# Minibinder variants against a thioesterase domain-containing protein

The target is a thioesterase domain-containing protein from Betaproteobacteria.

Target sequence: MTNKVQLNVETQLANLGEELNVPFLKLLGVRLITAEMGKGEILLALKPEHTNTWDVAHGGVLLTLMDVAMAVAARSSDPGDRSVVTVEMKNNFMQAANGILRVKADTVRRTATMAFCEAKLYNDQGEICCMSTGTFQFIKRLASKNADGERVINEDSRQQK

Starting binder sequence: SELYDEIADIAAQLIRLKSNLSDEEYKEAFRDVLEVAKIAGKDPARSRELRDRVKEVVEEAKQ

This is the structural model for those sequences.
């Protein structure tokens, strides 16, 4: 008999995975691990084109991962499944990152319109490479592209996560 | 490339299914994922063998 908790997680991942179906995130190769109860986890297997001249992750890639992970966490905290836009984020680059990277994000507090999040990025040895905080604003959910790649009409269009 | 996408898929699935595996099974499978990435350019036959082994672990864990 299938575990009911497992089925609910797979449904949530499918819904949030649609929101990660964005050309830039597909180009990077970001994977959703989990998203529930105000928490989110994503993964990137670092590709050569993600690295700088020292064969470690480019800072811009790390910032993108932190931003996305916190946005996923914020969205997973919202019963209405609204979209979010980033208002502010700050990242501390603590050490170089390489290999298979995981970002774990938490919604620390939310209001009716805002979520305050934090995130940590770990290398494949479990060491912390980055720490971020971020503030996100809930907005009406934006339509994604349909199965044929055509964008459906949106009522409110600000950059979403 | 395609290989790095497969590594990401397998790693993500393995992590999601961790509770379905013993600690030893999980550690061994994840070590194999890391090795797949490490040797992909040097030993493609061994890399594919490890990839297939981890895929089997993931599929069994889903059941």
């Amino acid at each position: 008999m299938t575990n009911k908790v497992q089925l609910n997680v797979e449904t949530q991942l499918a819904n949030l995975g649609e929101e990660l179906n964005v050309p830039f995130l597909k180009l990077l190769g970001v994977r959703l691990i989990t998203a529930e109860m105000g928490k989110g986890e994503i993964l990137l297997a670092l590709k050569p084109e993600h690295t700088n001249t020292w064969d470690v992750a480019h800072g811009g890639v790390l910032l993108t991962l932190m931003d996305v992970a916190m946005a996923v966490a914020a969205r997973s905290s919202d019963p209405g499944d609204r979209s979010v836009v980033t208002v502010e984020m700050k990242n501390n680059f603590m050490q170089a990152a390489n290999g298979i990277l995981r970002v774990k994000a938490d919604t620390v507090r939310r209001t009716a319109t805002m979520a305050f999040c934090e995130a940590k990025l770990y290398n494949d040895q479990g060491e912390i490479c980055c720490m971020s905080t971020g503030t996100f604003q809930f907005i009406k959910r934006l339509a994604s592209k349909n199965a044929d790649g055509e964008r459906v009409i949106n009522e409110d269009s600000r950059q979403q996560k | 490339s395609e290989l790095y996408d497969e590594i990401a898929d397998i790693a993500a699935q393995l992590i999601r299914l961790k509770s379905n595996l013993s600690d030893e099974e999980y550690k061994e499978a994840f070590r194999d994922v890391l090795e797949v990435a490490k040797i992909a350019g040097k030993d493609p036959a061994r890399s594919r063998e490890l990839r297939d082994r981890v895929k089997e672990v993931v599929e069994e864990a889903k059941q």

All structures and shifts in binding described here are computed predictions, untested by experiment.

## Arg16→Val

What does Arg16→Val, in helix 1, do to the starting binder?

The variant ranks far lower. Arg16 lies against the target's Leu13 and Ile33 and hydrogen-bonds to its Leu32 backbone. Valine's side chain cannot make that bond, but with no reliable bound arrangement the cause remains uncertain.

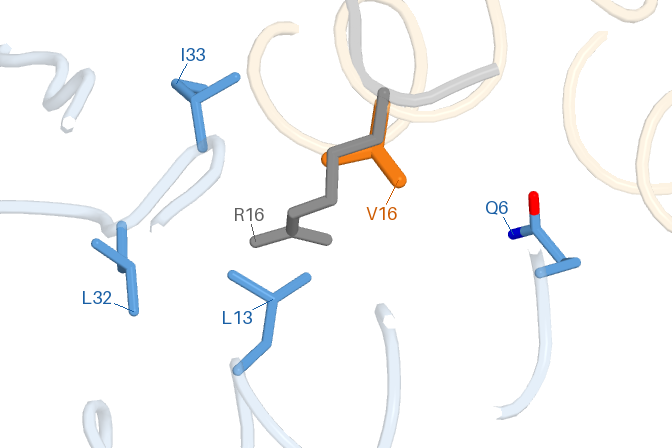
Arg16→Val overlaid on the earlier pose, with the old side chain gray, the new one orange, and target Leu13, Leu32 and Ile33 blue. Dashes in these pictures mark polar contacts in a single prediction; the text goes by what most predictions agree on, which may be fewer bonds.

## Asp9→Phe and Ile15→Asp

How do Asp9→Phe and Ile15→Asp fare together in helix 1?

They rank far lower, with no convincing placement on the target. Asp9 ordinarily forms a salt bridge with target Arg31, while Ile15 meets target Ile33 and Arg102. Losing either the charge pair or the nonpolar packing could be responsible.

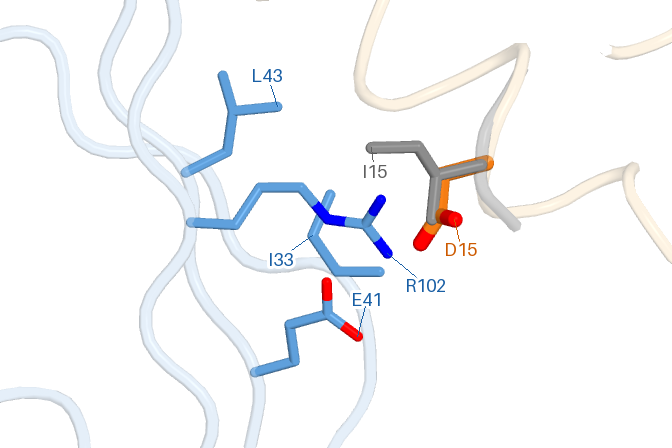
Ile15→Asp overlaid on the earlier pose, near target Ile33 and Arg102.

## Leu34→Ala

What follows from Leu34→Ala in helix 2?

This variant ranks higher and becomes the working design. Leucine touches target Ile100 and Asp124, whereas alanine keeps only Asp124. However, binder Phe30 now reaches Asp124, and binder Val33 and Ala37 reach Ile100, suggesting that a smaller side chain lets the helix settle closer.

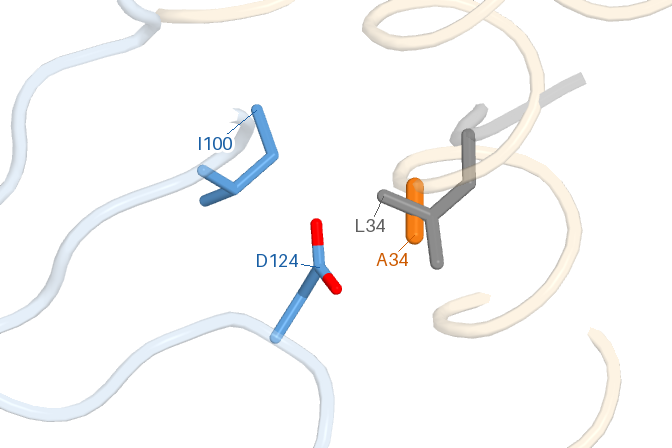
Leu34→Ala beside target Ile100 and Asp124.

## Ala12→Gly

Does Ala12→Gly in helix 1 move the ranking?

It stays about level, so Ala12 remains. Alanine rests against target Arg31, while glycine only grazes target Ile33 and Leu43. New contacts elsewhere, including a salt bridge from binder Lys38 to target Asp124, may compensate.

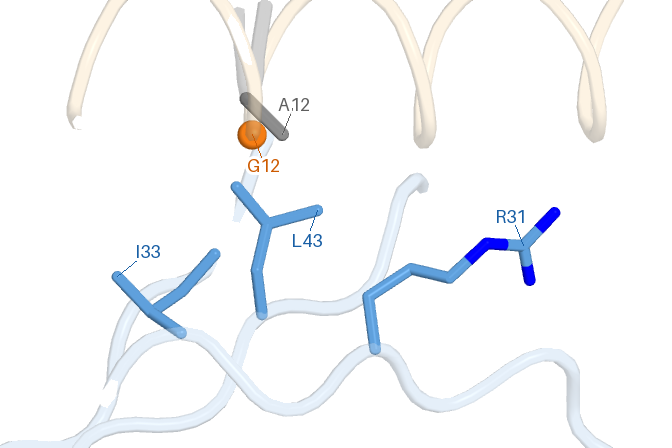
Ala12→Gly with target Arg31, Ile33 and Leu43.

## Tyr4→Gly

Where does Tyr4→Gly, early in helix 1, rank?

Far lower than the working design. Tyrosine lies against target Lys47 and Pro48, and the glycine variant has no dependable docking position. Removing the side chain probably removes an anchor.

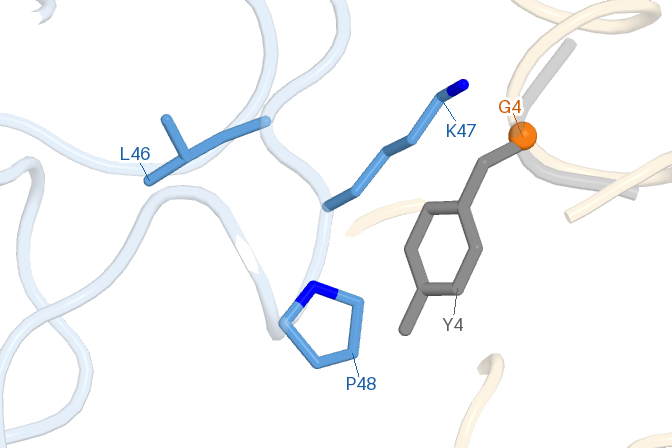
Tyr4→Gly on the earlier pose, with target Leu46, Lys47 and Pro48.

## Tyr4→Leu and Phe30→Tyr

What about combining Tyr4→Leu with Phe30→Tyr?

The pair ranks far lower, and its placement is unresolved. Beforehand, Tyr4 meets target Lys47 and Pro48, and Phe30 in helix 2 meets target Ile100 and Asp124. Leucine may substitute poorly for a flat ring, though the two effects are not separated.

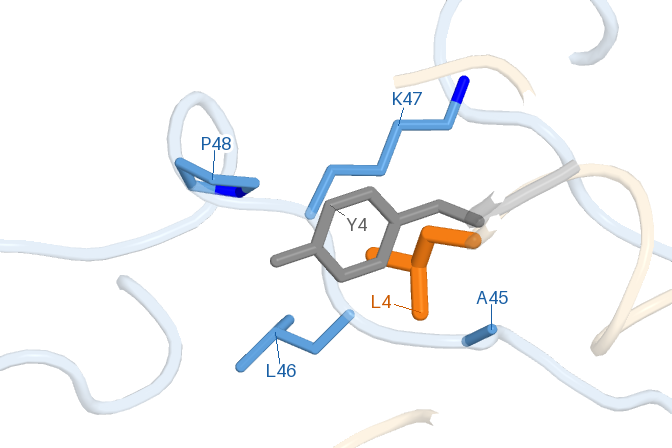
Tyr4→Leu on the earlier pose, near target Lys47 and Pro48.

## Asp32→Asn

How does the binder respond to Asp32→Asn in helix 2?

Its rank is essentially unchanged, and Asp32 stays. Neither residue touches the target consistently, so this charge seems to matter little. Elsewhere, binder Tyr4 gains target Leu46 and binder Arg16 loses target Val9.

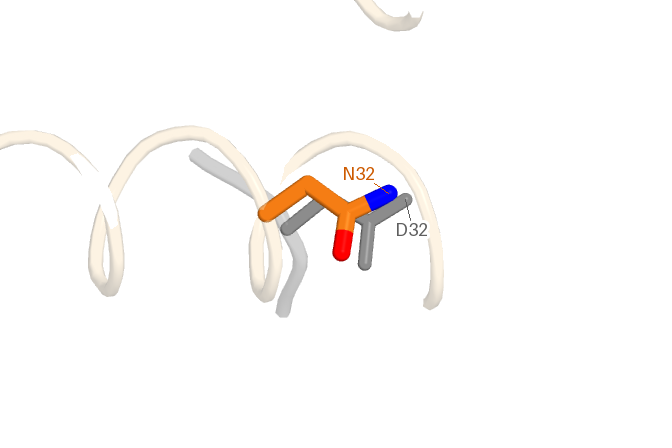
Asp32→Asn, with no target residue near enough to draw.

## Ala8→Thr

What is the effect of Ala8→Thr in helix 1?

The result ranks far lower. Threonine keeps alanine's contact with target Arg31, adds target Leu43 and Leu44, and hydrogen-bonds to the target's Ala45 backbone. Yet binder Asp5 loses its backbone hydrogen bond with Arg31. The branched side chain may nudge the helix out of position, outweighing the added contacts.

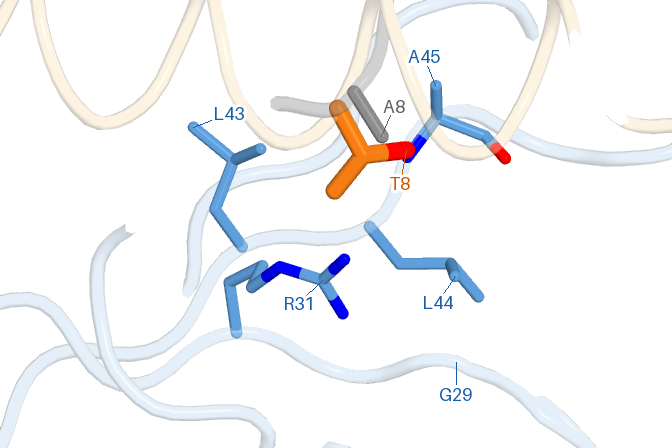
Ala8→Thr among target Arg31, Leu43, Leu44 and Ala45.

## Ile15→Met

How does Ile15→Met compare with the working design?

It ranks lower. Methionine retains target Ile33 and Arg102 and adds target Glu41, while binder Phe30 also reaches Arg102. These contacts do not explain the drop, though immobilizing a more flexible side chain may carry a cost.

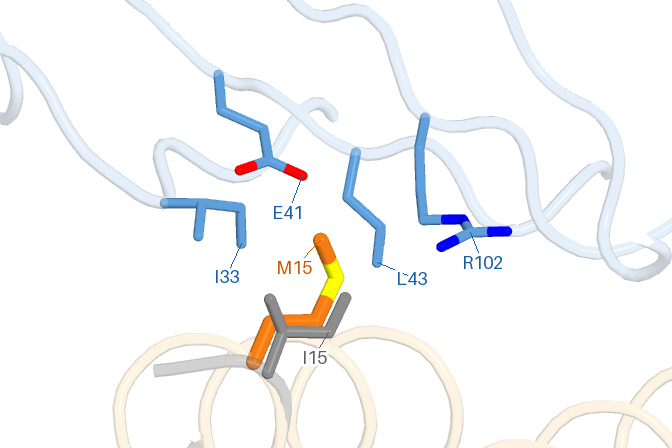
Ile15→Met with target Ile33, Glu41 and Arg102.

## Arg16→Pro and Ala34→Leu

What happens when Arg16→Pro accompanies Ala34→Leu?

The variant ranks far lower. Arg16 in the working design touches target Val9 and Leu13 and hydrogen-bonds to the target's Ile33 backbone; proline merely touches Ile33. Leu34 regains target Ile100, but binder Ala11, Phe30 and Val33 lose contacts. Proline may distort helix 1 while leucine undoes the earlier gain.

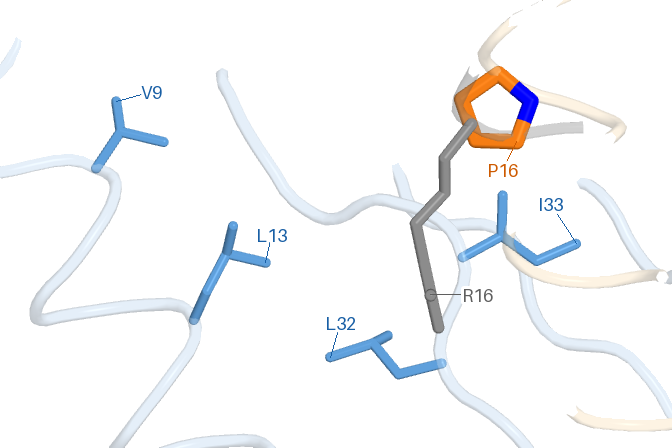
Arg16→Pro near target Val9, Leu13 and Ile33.

## Ala11→Ile and Arg16→Phe

Where do Ala11→Ile and Arg16→Phe leave the binder?

It ranks far lower, without a trustworthy bound structure. Isoleucine may crowd the spot where Ala11 meets target Leu43, and phenylalanine cannot reproduce arginine's hydrogen bond to target Ile33. Neither replacement can be blamed alone.

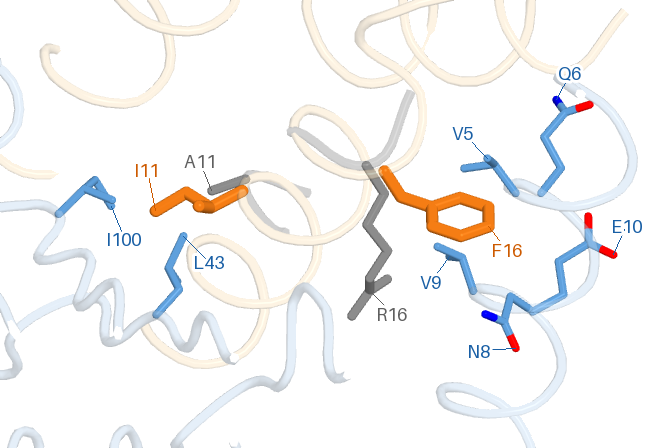
Ala11→Ile and Arg16→Phe on the earlier pose, with target Val9, Leu43 and Ile100.

## Arg16→Val alongside Ala34

How does Arg16→Val fare now that the binder carries Ala34?

This time it ranks higher and joins the working design. Valine gives up arginine's hydrogen bond and its contact with target Val9, nestling against target Gln12, Leu13 and Leu16, a largely nonpolar patch. Binder Ile7 gains target Ala45 and Ile100, and binder Ala11 also reaches Ile100.

The same replacement ranks far lower alongside Leu34, so its effect depends on position 34, perhaps through how the two helices sit on the target.

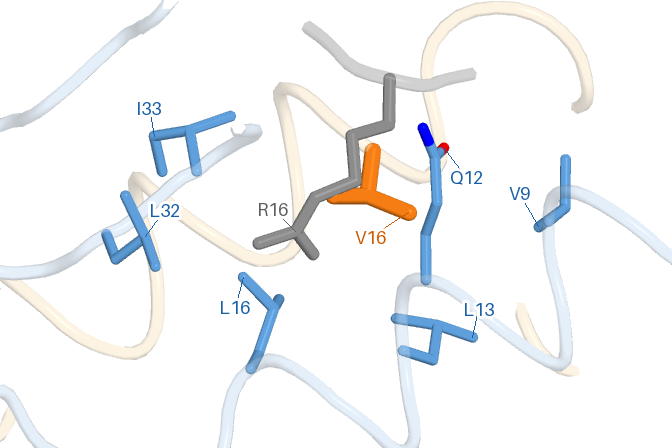
Arg16→Val with target Gln12, Leu13 and Leu16.

## Asn20→Arg

Does Asn20→Arg in helix 1 make a difference?

The rank holds about steady, and Asn20 is retained. Asparagine only brushes target Gln6 and Val9, while arginine leans on Val9 and pairs with target Glu10. Binder Asp5 loses its salt bridge to target Lys47, possibly cancelling the gain.

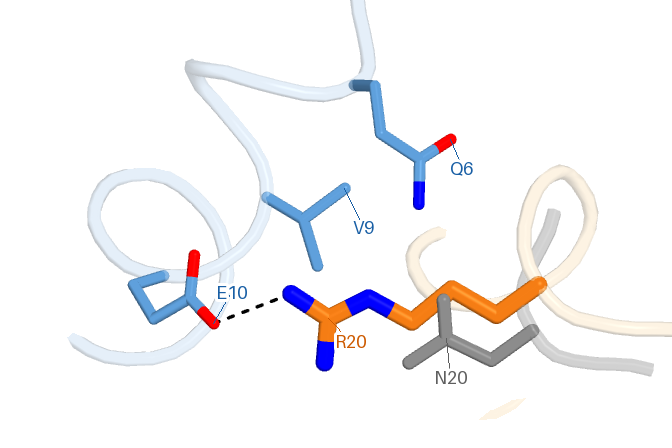
Asn20→Arg beside target Gln6, Val9 and Glu10.

## Tyr4→Phe

What comes of Tyr4→Phe?

A far lower rank, with no well-defined complex. Tyrosine covers target Leu46, Lys47 and Pro48, and phenylalanine lacks only its hydroxyl. That group appears important, although the contacts do not show why.

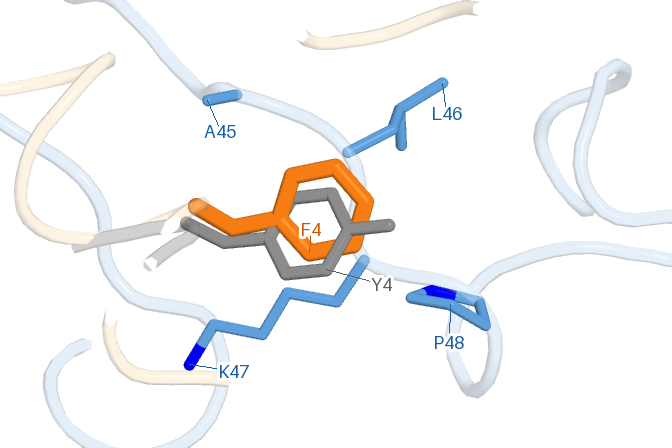
Tyr4→Phe on the earlier pose, with target Leu46, Lys47 and Pro48.

## Phe30→Ser

How does Phe30→Ser place?

It ranks far lower and cannot be positioned reliably. The Phe30 ring rests against target Asp124, and small, polar serine probably leaves that space unfilled.

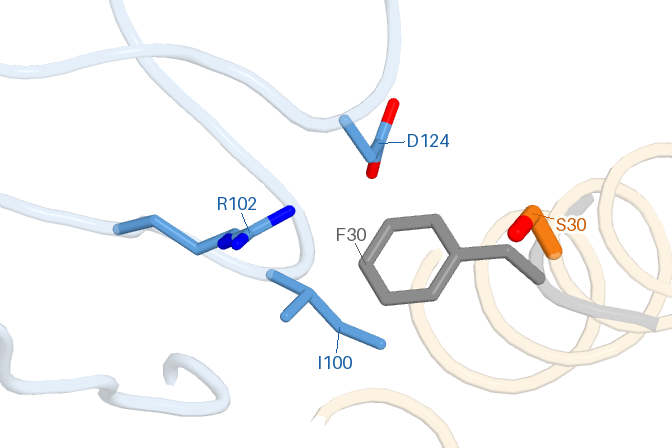
Phe30→Ser on the earlier pose, near target Ile100, Arg102 and Asp124.

## Phe30→Tyr and Ala34→Gly

What do Phe30→Tyr and Ala34→Gly do together?

The combination ranks higher, and both enter the working design. Tyr30 keeps the ring contact with target Asp124, which Gly34, unlike alanine, only skims. Binder Ala37 gains target Gly99, and binder Lys38 gains target Asn98 and Gly99, although binder Ile7 leaves target Ala45 and Ile100. Helix 2 may lie closer to this target loop, but the credit cannot be divided between the replacements.

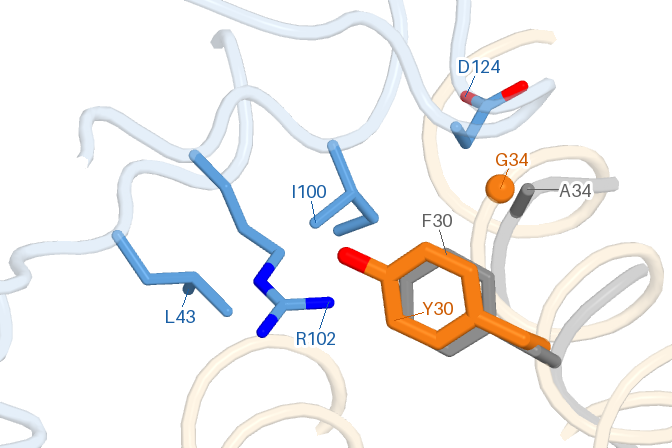
Phe30→Tyr and Ala34→Gly with target Ile100, Arg102 and Asp124.

## Ala8→Arg and Gly34→Ala

How does a variant with Ala8→Arg and Gly34→Ala compare?

It ranks far lower, with no credible fit. Ala8 sits against target Arg31, where arginine could bring crowding and charge repulsion. Restoring a methyl group at position 34, near target Gly99, Ile100 and Asp124, may also contribute.

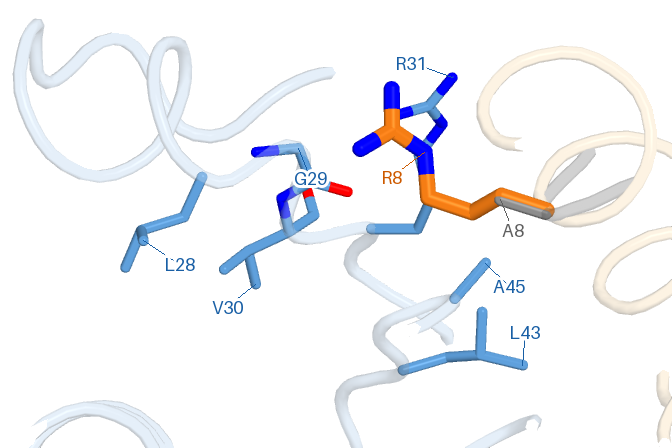
Ala8→Arg on the earlier pose, near target Arg31, Leu43 and Ala45.

## What this target wants from a binder

The best design carries Arg16→Val, Phe30→Tyr and Leu34→Gly. It ranks far higher than the start and has a confidently predicted interface.

Final binder sequence: SELYDEIADIAAQLIVLKSNLSDEEYKEAYRDVGEVAKIAGKDPARSRELRDRVKEVVEEAKQ

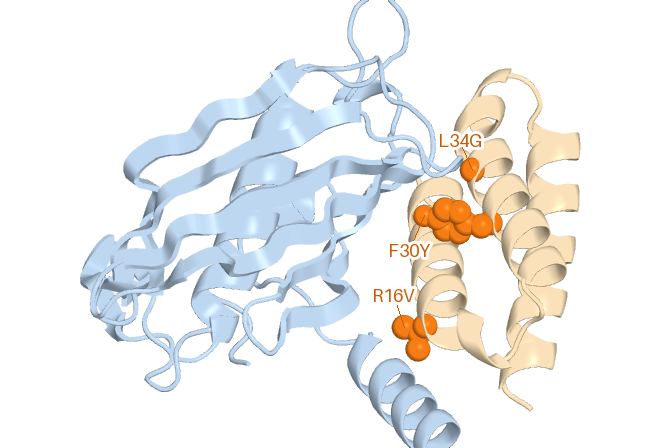
The final complex, with the target pale blue, the binder pale orange and side chains that differ from the start as orange spheres.

In helix 1, the predictions favor tyrosine at position 4 against target Leu46, Lys47 and Pro48. Binder Asp5 and Asp9 pair with target Arg31, with small Ala8 beside it and Ala11 against target Leu43 and Ile100. Branched nonpolar residues suit the next stretch: Ile15 on target Ile33 and Arg102 and, provided position 34 is small, Val16 on target Leu13 and Leu16.

In helix 2, they favor an aromatic ring at position 30 against target Asp124 and very little bulk at 34. Binder Ala37 and Lys38 then meet the target loop around Gly99, with Lys38 also pairing with Asp124.

The predictions argue against replacing Tyr4, enlarging Ala8, or using methionine at 15, serine at 30 or leucine at 34. Extra contacts at one position count for little when they disturb the fit elsewhere.